Mutating a nanobody against citrate lyase acyl carrier protein

The starting design is a nanobody modelled against bacterial citrate lyase acyl carrier protein. All structures and binding effects described here are computed predictions; none is measured.

Target sequence: MNPSKMAVSGSLESSDVMVRVRPAEVLTLEIKSPVLEQYGEAIRETVAEVLADRGVTAAEIELIDRGALDCTIRARLQTALERSID

Starting nanobody: EVQLVESGGGLVQPGGSLRLSCAASGFTISISLSAWYRQAPGKGRELVAGITSGGRIKYADSVKGRFTISRDNAKNTLYLQMNSLRPEDTAVYYCAALVIREGEIDRGTLYWGQGTLVTVSS

Co-folded model of the target and the binder:
Amino acid sequence: MNPSKMAVSGSLESSDVMVRVRPAEVLTLEIKSPVLEQYGEAIRETVAEVLADRGVTAAEIELIDRGALDCTIRARLQTALERSID
Amino acid sequence: EVQLVESGGGLVQPGGSLRLSCAASGFTISISLSAWYRQAPGKGRELVAGITSGGRIKYADSVKGRFTISRDNAKNTLYLQMNSLRPEDTAVYYCAALVIREGEIDRGTLYWGQGTLVTVSS
């Protein structure tokens, strides 16, 4: 289900991730992380899984990771998507 | 340029089978999240099956046990084998891929094919 309004979840604190989602015509994704070189594949796969599971096909999604575990990334993205639905 | 081209749709009787193909160009299918979606008349698009770069597969509950997603990396092609087809499987089927360009910041876009019609009717 696609976002109908802008929403955020998480924080920029250590071991957290801030996720922002906005309505858009095309699904786009931007990921910033200090560990992208080391853990980028796992992060990208976690994000892709949540988007597919929730049927997101059109949205603007930004993640700013500060070293979050994959389970935290999953939770924050799910929460942001839930908050983006009217 | 990124392109996805579906083929293999058609008319089939209930209980029949079809195999859909999605030829990808402009990116490598094996390193992207690839999926099949479908859209019935008057409804939104729904996920049918997805496969990650690591090979992890997910199916919609409505098709689990009947449909099989796969890919052929040598042909850069995604497949959907559809068995035991039912009238409610009638839809336009779309291939989709989340293509991520790695860099200082990873940037991804979900690309779509034009769709192939599957009609299940006696």

Numbering runs sequentially along each chain, not by an antibody scheme. The nanobody's third binding loop, CDR3, lies along a target strand, where binder D106, G108 and L110 make backbone-to-backbone hydrogen bonds with target I31, L29 and L27, respectively. Binder E102 and D106 form salt bridges with target R44, and binder R107 with target E30.

CDR2 faces an acidic helix, with binder T52, R56 and K58 meeting target E45, E49 and D53. In CDR1, L33 rests on target A48, while framework Y37 and W112 lie against target T57. Each round mutates the best design so far, called the reference.

1. L98F/E102Y puts two aromatic rings into CDR3, where L98 grazes target L29 and E102 pairs with target R44. Predicted binding is much weaker. F98 packs against target L29, but Y102 finds no stable partner, the nanobody shifts, and R56 loses its salt bridge to target E49. The added bulk may be hard to accommodate, though neither ring can be blamed alone.

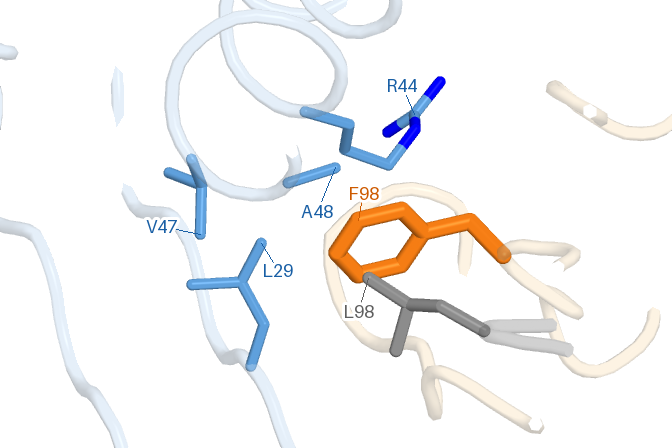
L98F is shown with target L29, R44, V47 and A48, the old side chain in gray, the new in orange and the target residues in blue. Only one of the repeated predictions is pictured each time, with dashes for its possible hydrogen bonds; the discussion ignores those that don't recur across predictions.

2. I105D/G108D adds two acids along the strand. I105 lies against target E30 and K32, and G108 bonds to the backbone of target L29. The calculation disfavors the pair. D108 keeps that bond and gains a salt bridge to target R44, but D105 loses its contacts and the pose moves. An aspartate beside target E30 may be repelled, a cost that a new salt bridge need not repay.

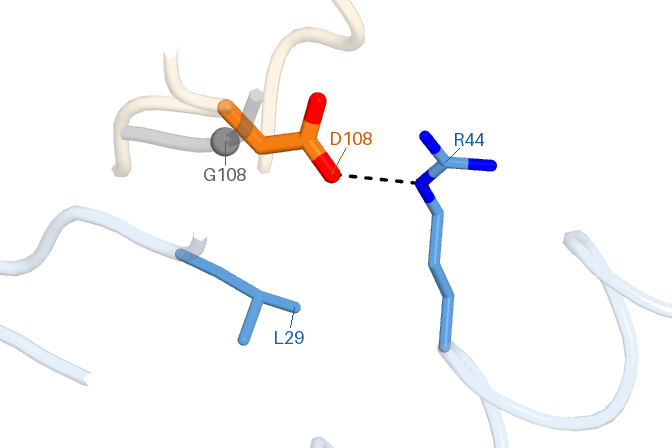
G108D is shown with target L29 and R44.

3. R56S/L98F/E102R replaces the salt-bridge partners of target E49 and R44, along with the leucine grazing target L29. Predicted binding is far weaker. S56 hydrogen-bonds to target E49, F98 packs among target L27, L29 and L51, and R102 lies against the like-charged target R44. Losing both salt bridges together may outweigh the added packing, but this says little about each mutation separately.

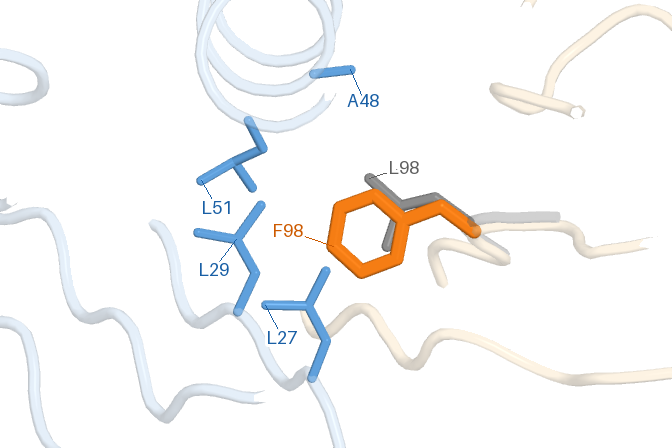
L98F is shown with target L27, L29, A48 and L51.

4. T52S/L110P changes the threonine that hydrogen-bonds to target E45 and the leucine that touches target L27 and T57. The calculation strongly disfavors the variant, and no reliable binding arrangement emerges. Proline lacks an amide hydrogen and restricts the backbone, so it plausibly disrupts the strand pairing with target L27.

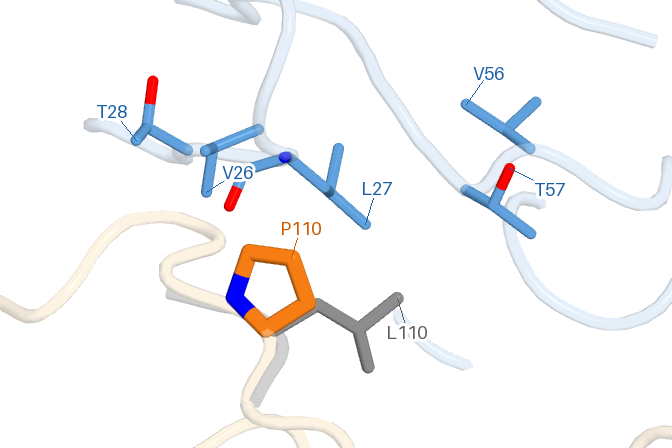
L110P is shown with target V26, L27, T28, V56 and T57, with the variant laid onto the reference pose.

5. G103V/E104D alters two CDR3 residues that only brush target L36. Predicted binding is much weaker, and the nanobody cannot be placed with confidence. Such faint contacts do not explain the loss. One possibility is that the loop needs backbone angles that glycine adopts easily and valine does not.

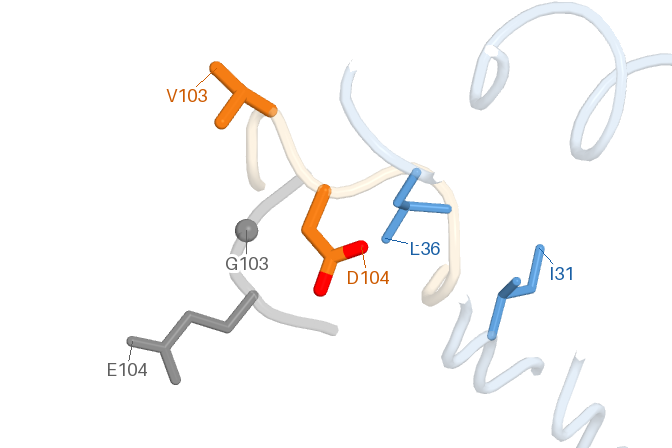
G103V/E104D is overlaid on the reference pose beside target I31 and L36.

6. G103I/L110P replaces the glycine near target L36 and the leucine whose backbone pairs with target L27. This combination is heavily disfavored by the calculation, again with no dependable pose. A branched residue at 103 and proline at 110 are both suspects on backbone grounds, but neither is tested alone.

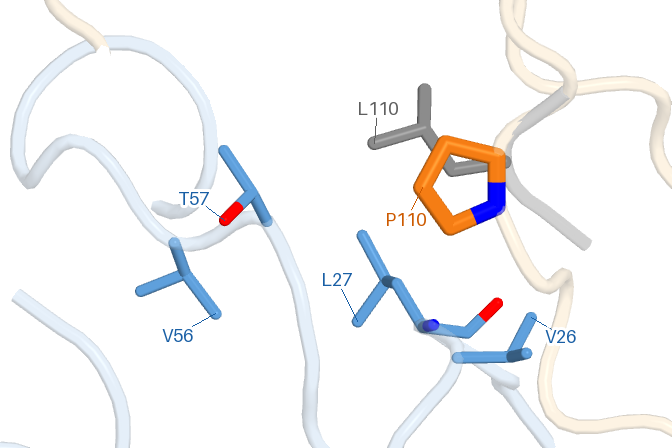
L110P is overlaid on the reference pose beside target V26, L27, V56 and T57.

7. E102R/I105T/L110M changes three CDR3 contacts: E102 with target R44, I105 with target E30 and K32, and L110 with target L27 and T57. Predicted binding is stronger, and this becomes the reference. T105 keeps both neighbors, while M110 keeps its backbone bond and packing with target L27. R102 sits against target R44 despite their like charges. Preserving the strand pairing probably makes these mutations tolerable, but the contacts do not explain the gain.

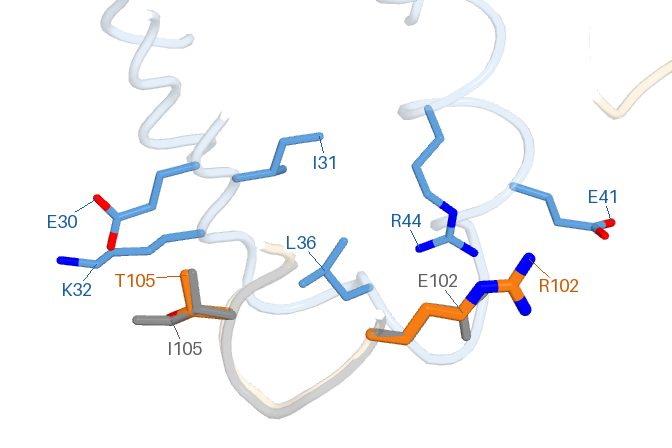
I105T and E102R are shown with target E30, I31, K32, L36, E41 and R44.

8. R56Q/K58Y neutralizes the CDR2 residues that form salt bridges with target E49 and D53. Predicted binding is about the same, so the reference stays. Q56 still touches target E49, and Y58 spreads over target E49, A52 and D53. Broader packing may compensate for the lost charge pairs, which often contribute little when exposed to water.

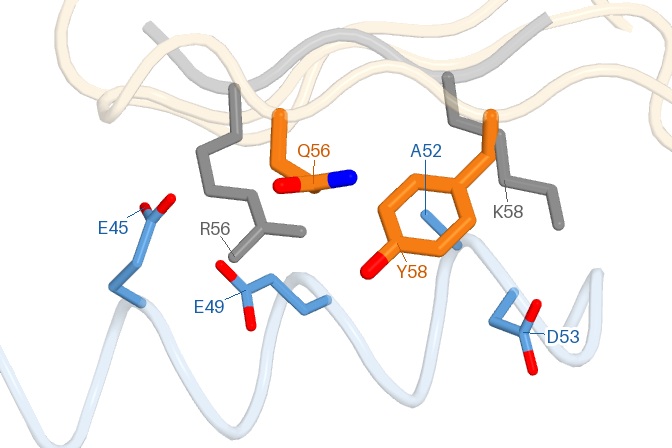
R56Q/K58Y is shown with target E45, E49, A52 and D53.

9. S53A/E104P changes a CDR2 serine that hydrogen-bonds to target E45 and a CDR3 glutamate that skims target L36. The calculation favors the pair, and both mutations carry forward. A53 gives up the hydrogen bond, P104 remains at the fringe, and T52 gains packing against target E49. Proline may steady the loop in a useful shape, although its effect cannot be separated from that of alanine.

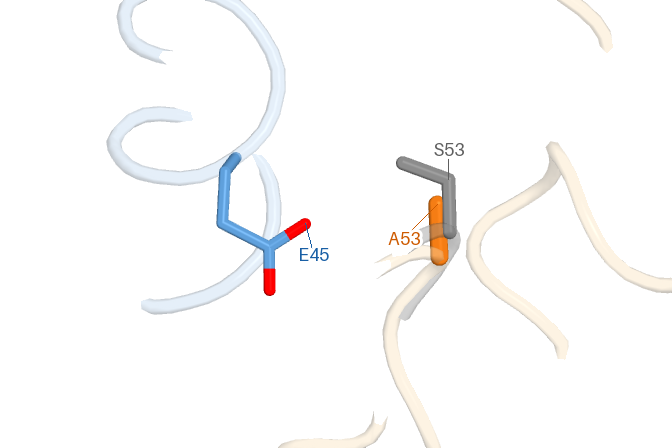
S53A is shown with target E45.

10. L33W/R102K/D106K alters L33, which rests on target A48, and R102, which rests on target R44. It also reverses the charge of D106, the partner of target I31, L36 and R44. Predicted binding is far weaker. W33 reaches target A48 and A52, but K102 has no lasting contact, and K106 loses both the backbone bond and the salt bridge. Repulsion between K106 and target R44 is a likely contributor.

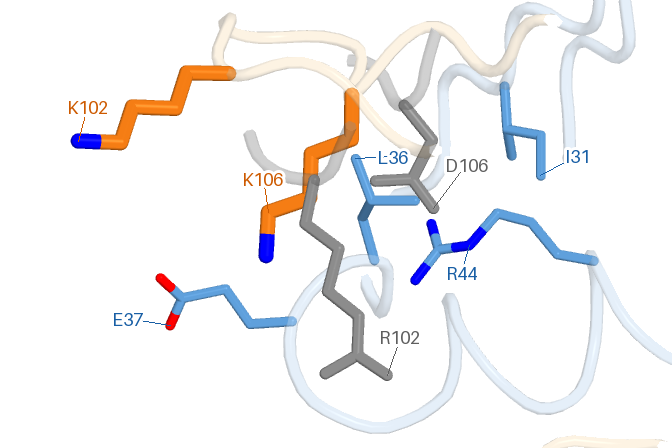
D106K and R102K are shown with target I31, L36, E37 and R44.

11. R102L/G108N replaces the arginine against target R44 and the glycine paired with target L29. The calculation strongly disfavors this variant and gives no trustworthy pose. The cause is unclear: aspartate at 108 keeps the backbone bond in round 2, so a side chain there does not necessarily prevent pairing.

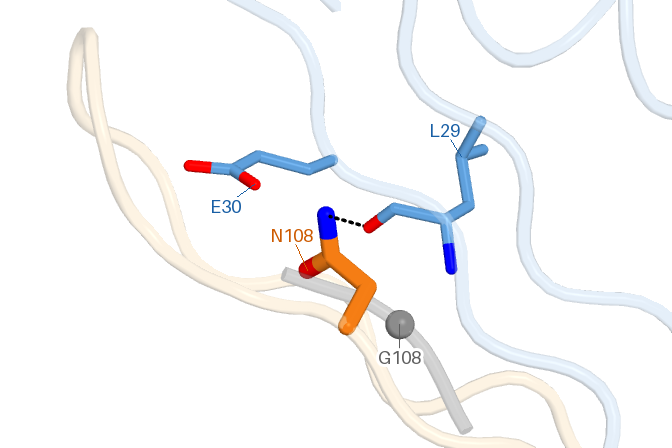
G108N is shown with target L29 and E30.

12. I29G/R56S shortens binder I29, a CDR1 residue without a stable target contact, and R56, which pairs with target E49. Predicted binding strengthens, making this the new reference. S56 hydrogen-bonds to target E45 and E49, and L33 moves from target A48 to A52. A small hydroxyl group may fit well between the two acids. However, R56S also appears in the disfavored round 3, so the accompanying mutations seem to matter, and I29G may act indirectly.

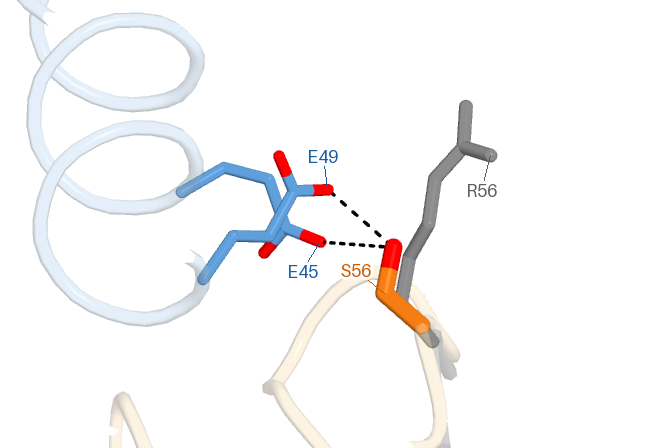
R56S is shown with target E45 and E49.

13. S32Q/D106E lengthens a CDR1 serine that brushes target R44 and A48, and the aspartate that engages target I31, L36 and R44. The calculation has no clear preference, and the reference stands. Q32 hydrogen-bonds to target E45 as S56 loses its own bond there, perhaps an even trade. E106 keeps the backbone bond and salt bridge, suggesting that charge matters more than length at this position.

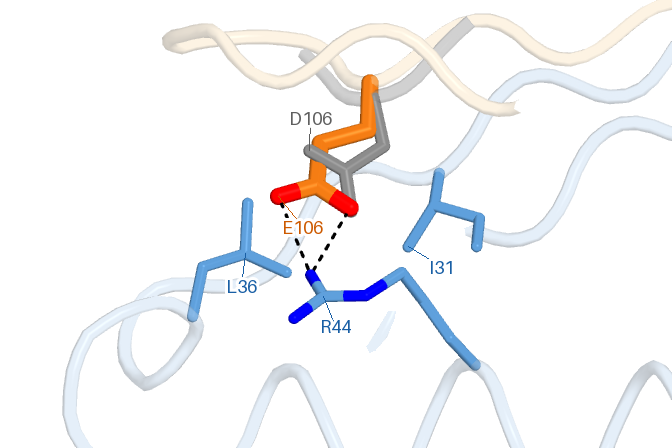
D106E is shown with target I31, L36 and R44.

14. T52K/R107N changes T52, which bonds to target E45 and lies against target A48 and E49, and R107, which pairs with target E30. Predicted binding weakens sharply. K52 gains a salt bridge to target E49, but S56 loses its hydrogen bonds and N107 hardly reaches the strand. Lysine may disturb the close fit of CDR2, and the lost salt bridge to target E30 may add to the cost.

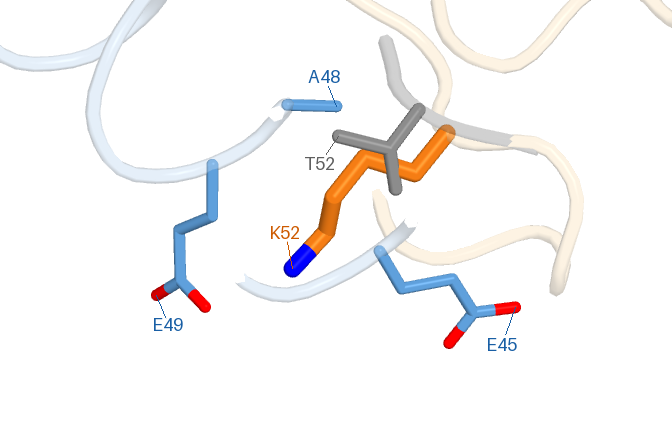
T52K is shown with target E45, A48 and E49.

15. L98P/D106E changes a leucine in light contact with target L29 and L51, and the aspartate paired with target I31 and R44. The variant is strongly disfavored by the calculation, and its placement is uncertain. Since D106E is tolerated in round 13, proline is the likelier cause, perhaps by distorting the base of CDR3.

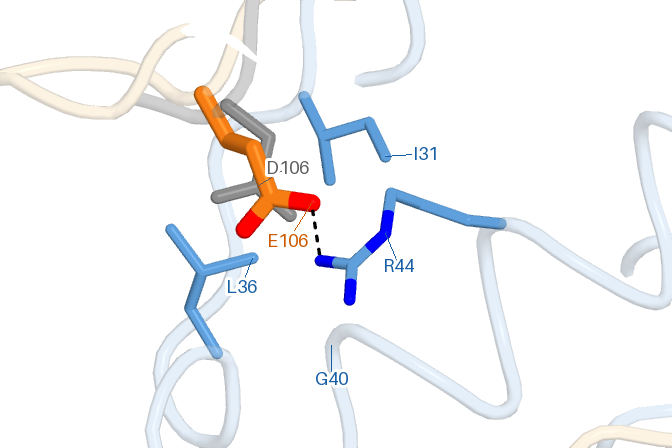
D106E is shown with target I31, L36, G40 and R44.

16. L98F/T105I enlarges the leucine near target L29 and L51 and restores isoleucine where T105 meets target E30 and K32. Predicted binding is essentially unchanged, and neither mutation is kept. F98 packs against target L27, L29 and L51, while I105 retains the threonine's contacts. Phenylalanine can evidently fit here, so it is unlikely to be a universal obstacle, despite rounds 1 and 3.

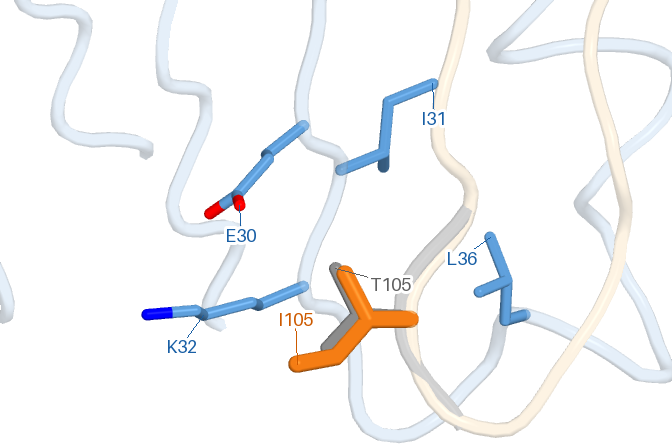
T105I is shown with target E30, I31, K32 and L36.

17. G55N/I100Q introduces amides at binder G55, which skims target E45, and I100, which leans on target R44. The calculation rates the variant about level with the reference, which stays. N55 remains peripheral, Q100 still packs against target R44, and S56 loses its bond to target E45. The contact at 100 apparently does not require a purely hydrophobic side chain.

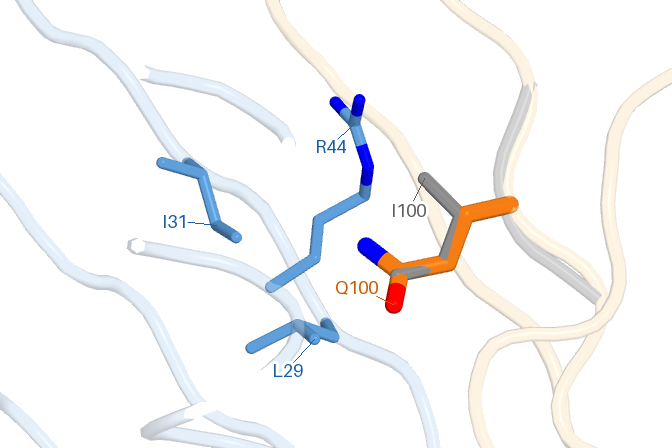
I100Q is shown with target L29, I31 and R44.

18. S32R/G55R adds positive charge where S32 brushes target R44 and A48 and binder G55 brushes target E45. Predicted binding hardly changes, and the reference is retained. R32 forms a salt bridge with target E41, R55 stays at the margin, and S56 loses its bond to target E45. The gain and loss may offset each other.

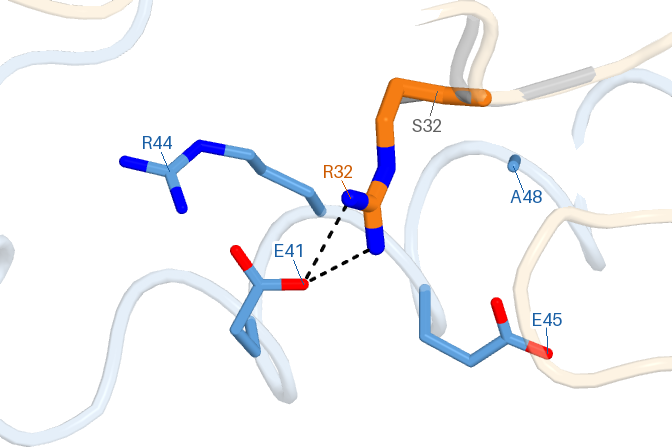
S32R is shown with target E41, R44, E45 and A48.

The best design overall comes from round 12 and carries I29G/S53A/R56S/E102R/E104P/I105T/L110M. Its predicted binding is much stronger than that of the starting design, and its interface is modelled with confidence. In this model R102 also forms a salt bridge with target E41, which may offset its closeness to target R44.

Final nanobody: EVQLVESGGGLVQPGGSLRLSCAASGFTGSISLSAWYRQAPGKGRELVAGITAGGSIKYADSVKGRFTISRDNAKNTLYLQMNSLRPEDTAVYYCAALVIRRGPTDRGTMYWGQGTLVTVSS

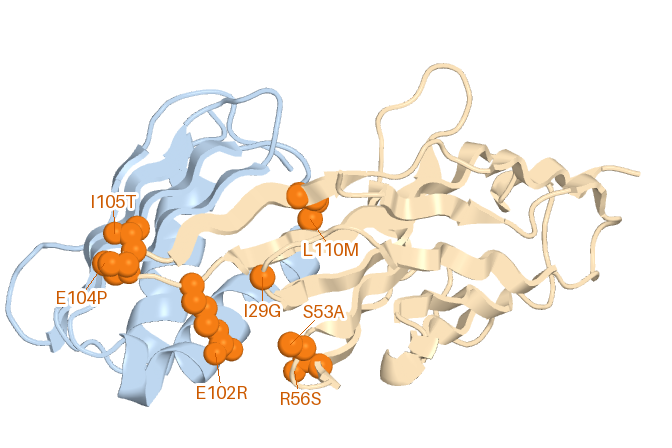
The final complex is shown with the target in pale blue, the nanobody in pale orange and the side chains that differ from the start as orange spheres.

Against this target, the predictions favor a CDR3 whose backbone at 106, 108 and 110 pairs with target I31, L29 and L27. The best models have an acid at 106 for target R44, arginine at 107 for target E30, glycine at 108, threonine or isoleucine at 105, and methionine at 110. On the helix, they favor small hydrogen-bonding residues, T52 and S56, against target E45 and E49, with lysine or tyrosine at 58 over target D53. Binder L33 adds packing on target A52, as the aromatic Y37 and W112 do on target T57.

The predictions disfavor variants with proline at 98 or 110, a branched residue at 103, aspartate at 105, lysine at 52 or 106, or replacements for R107 or G108, although proline suits the best design at 104. Extra salt bridges or aromatic packing do not reliably strengthen predicted binding. Because every round combines mutations, each of these single-position preferences remains an inference.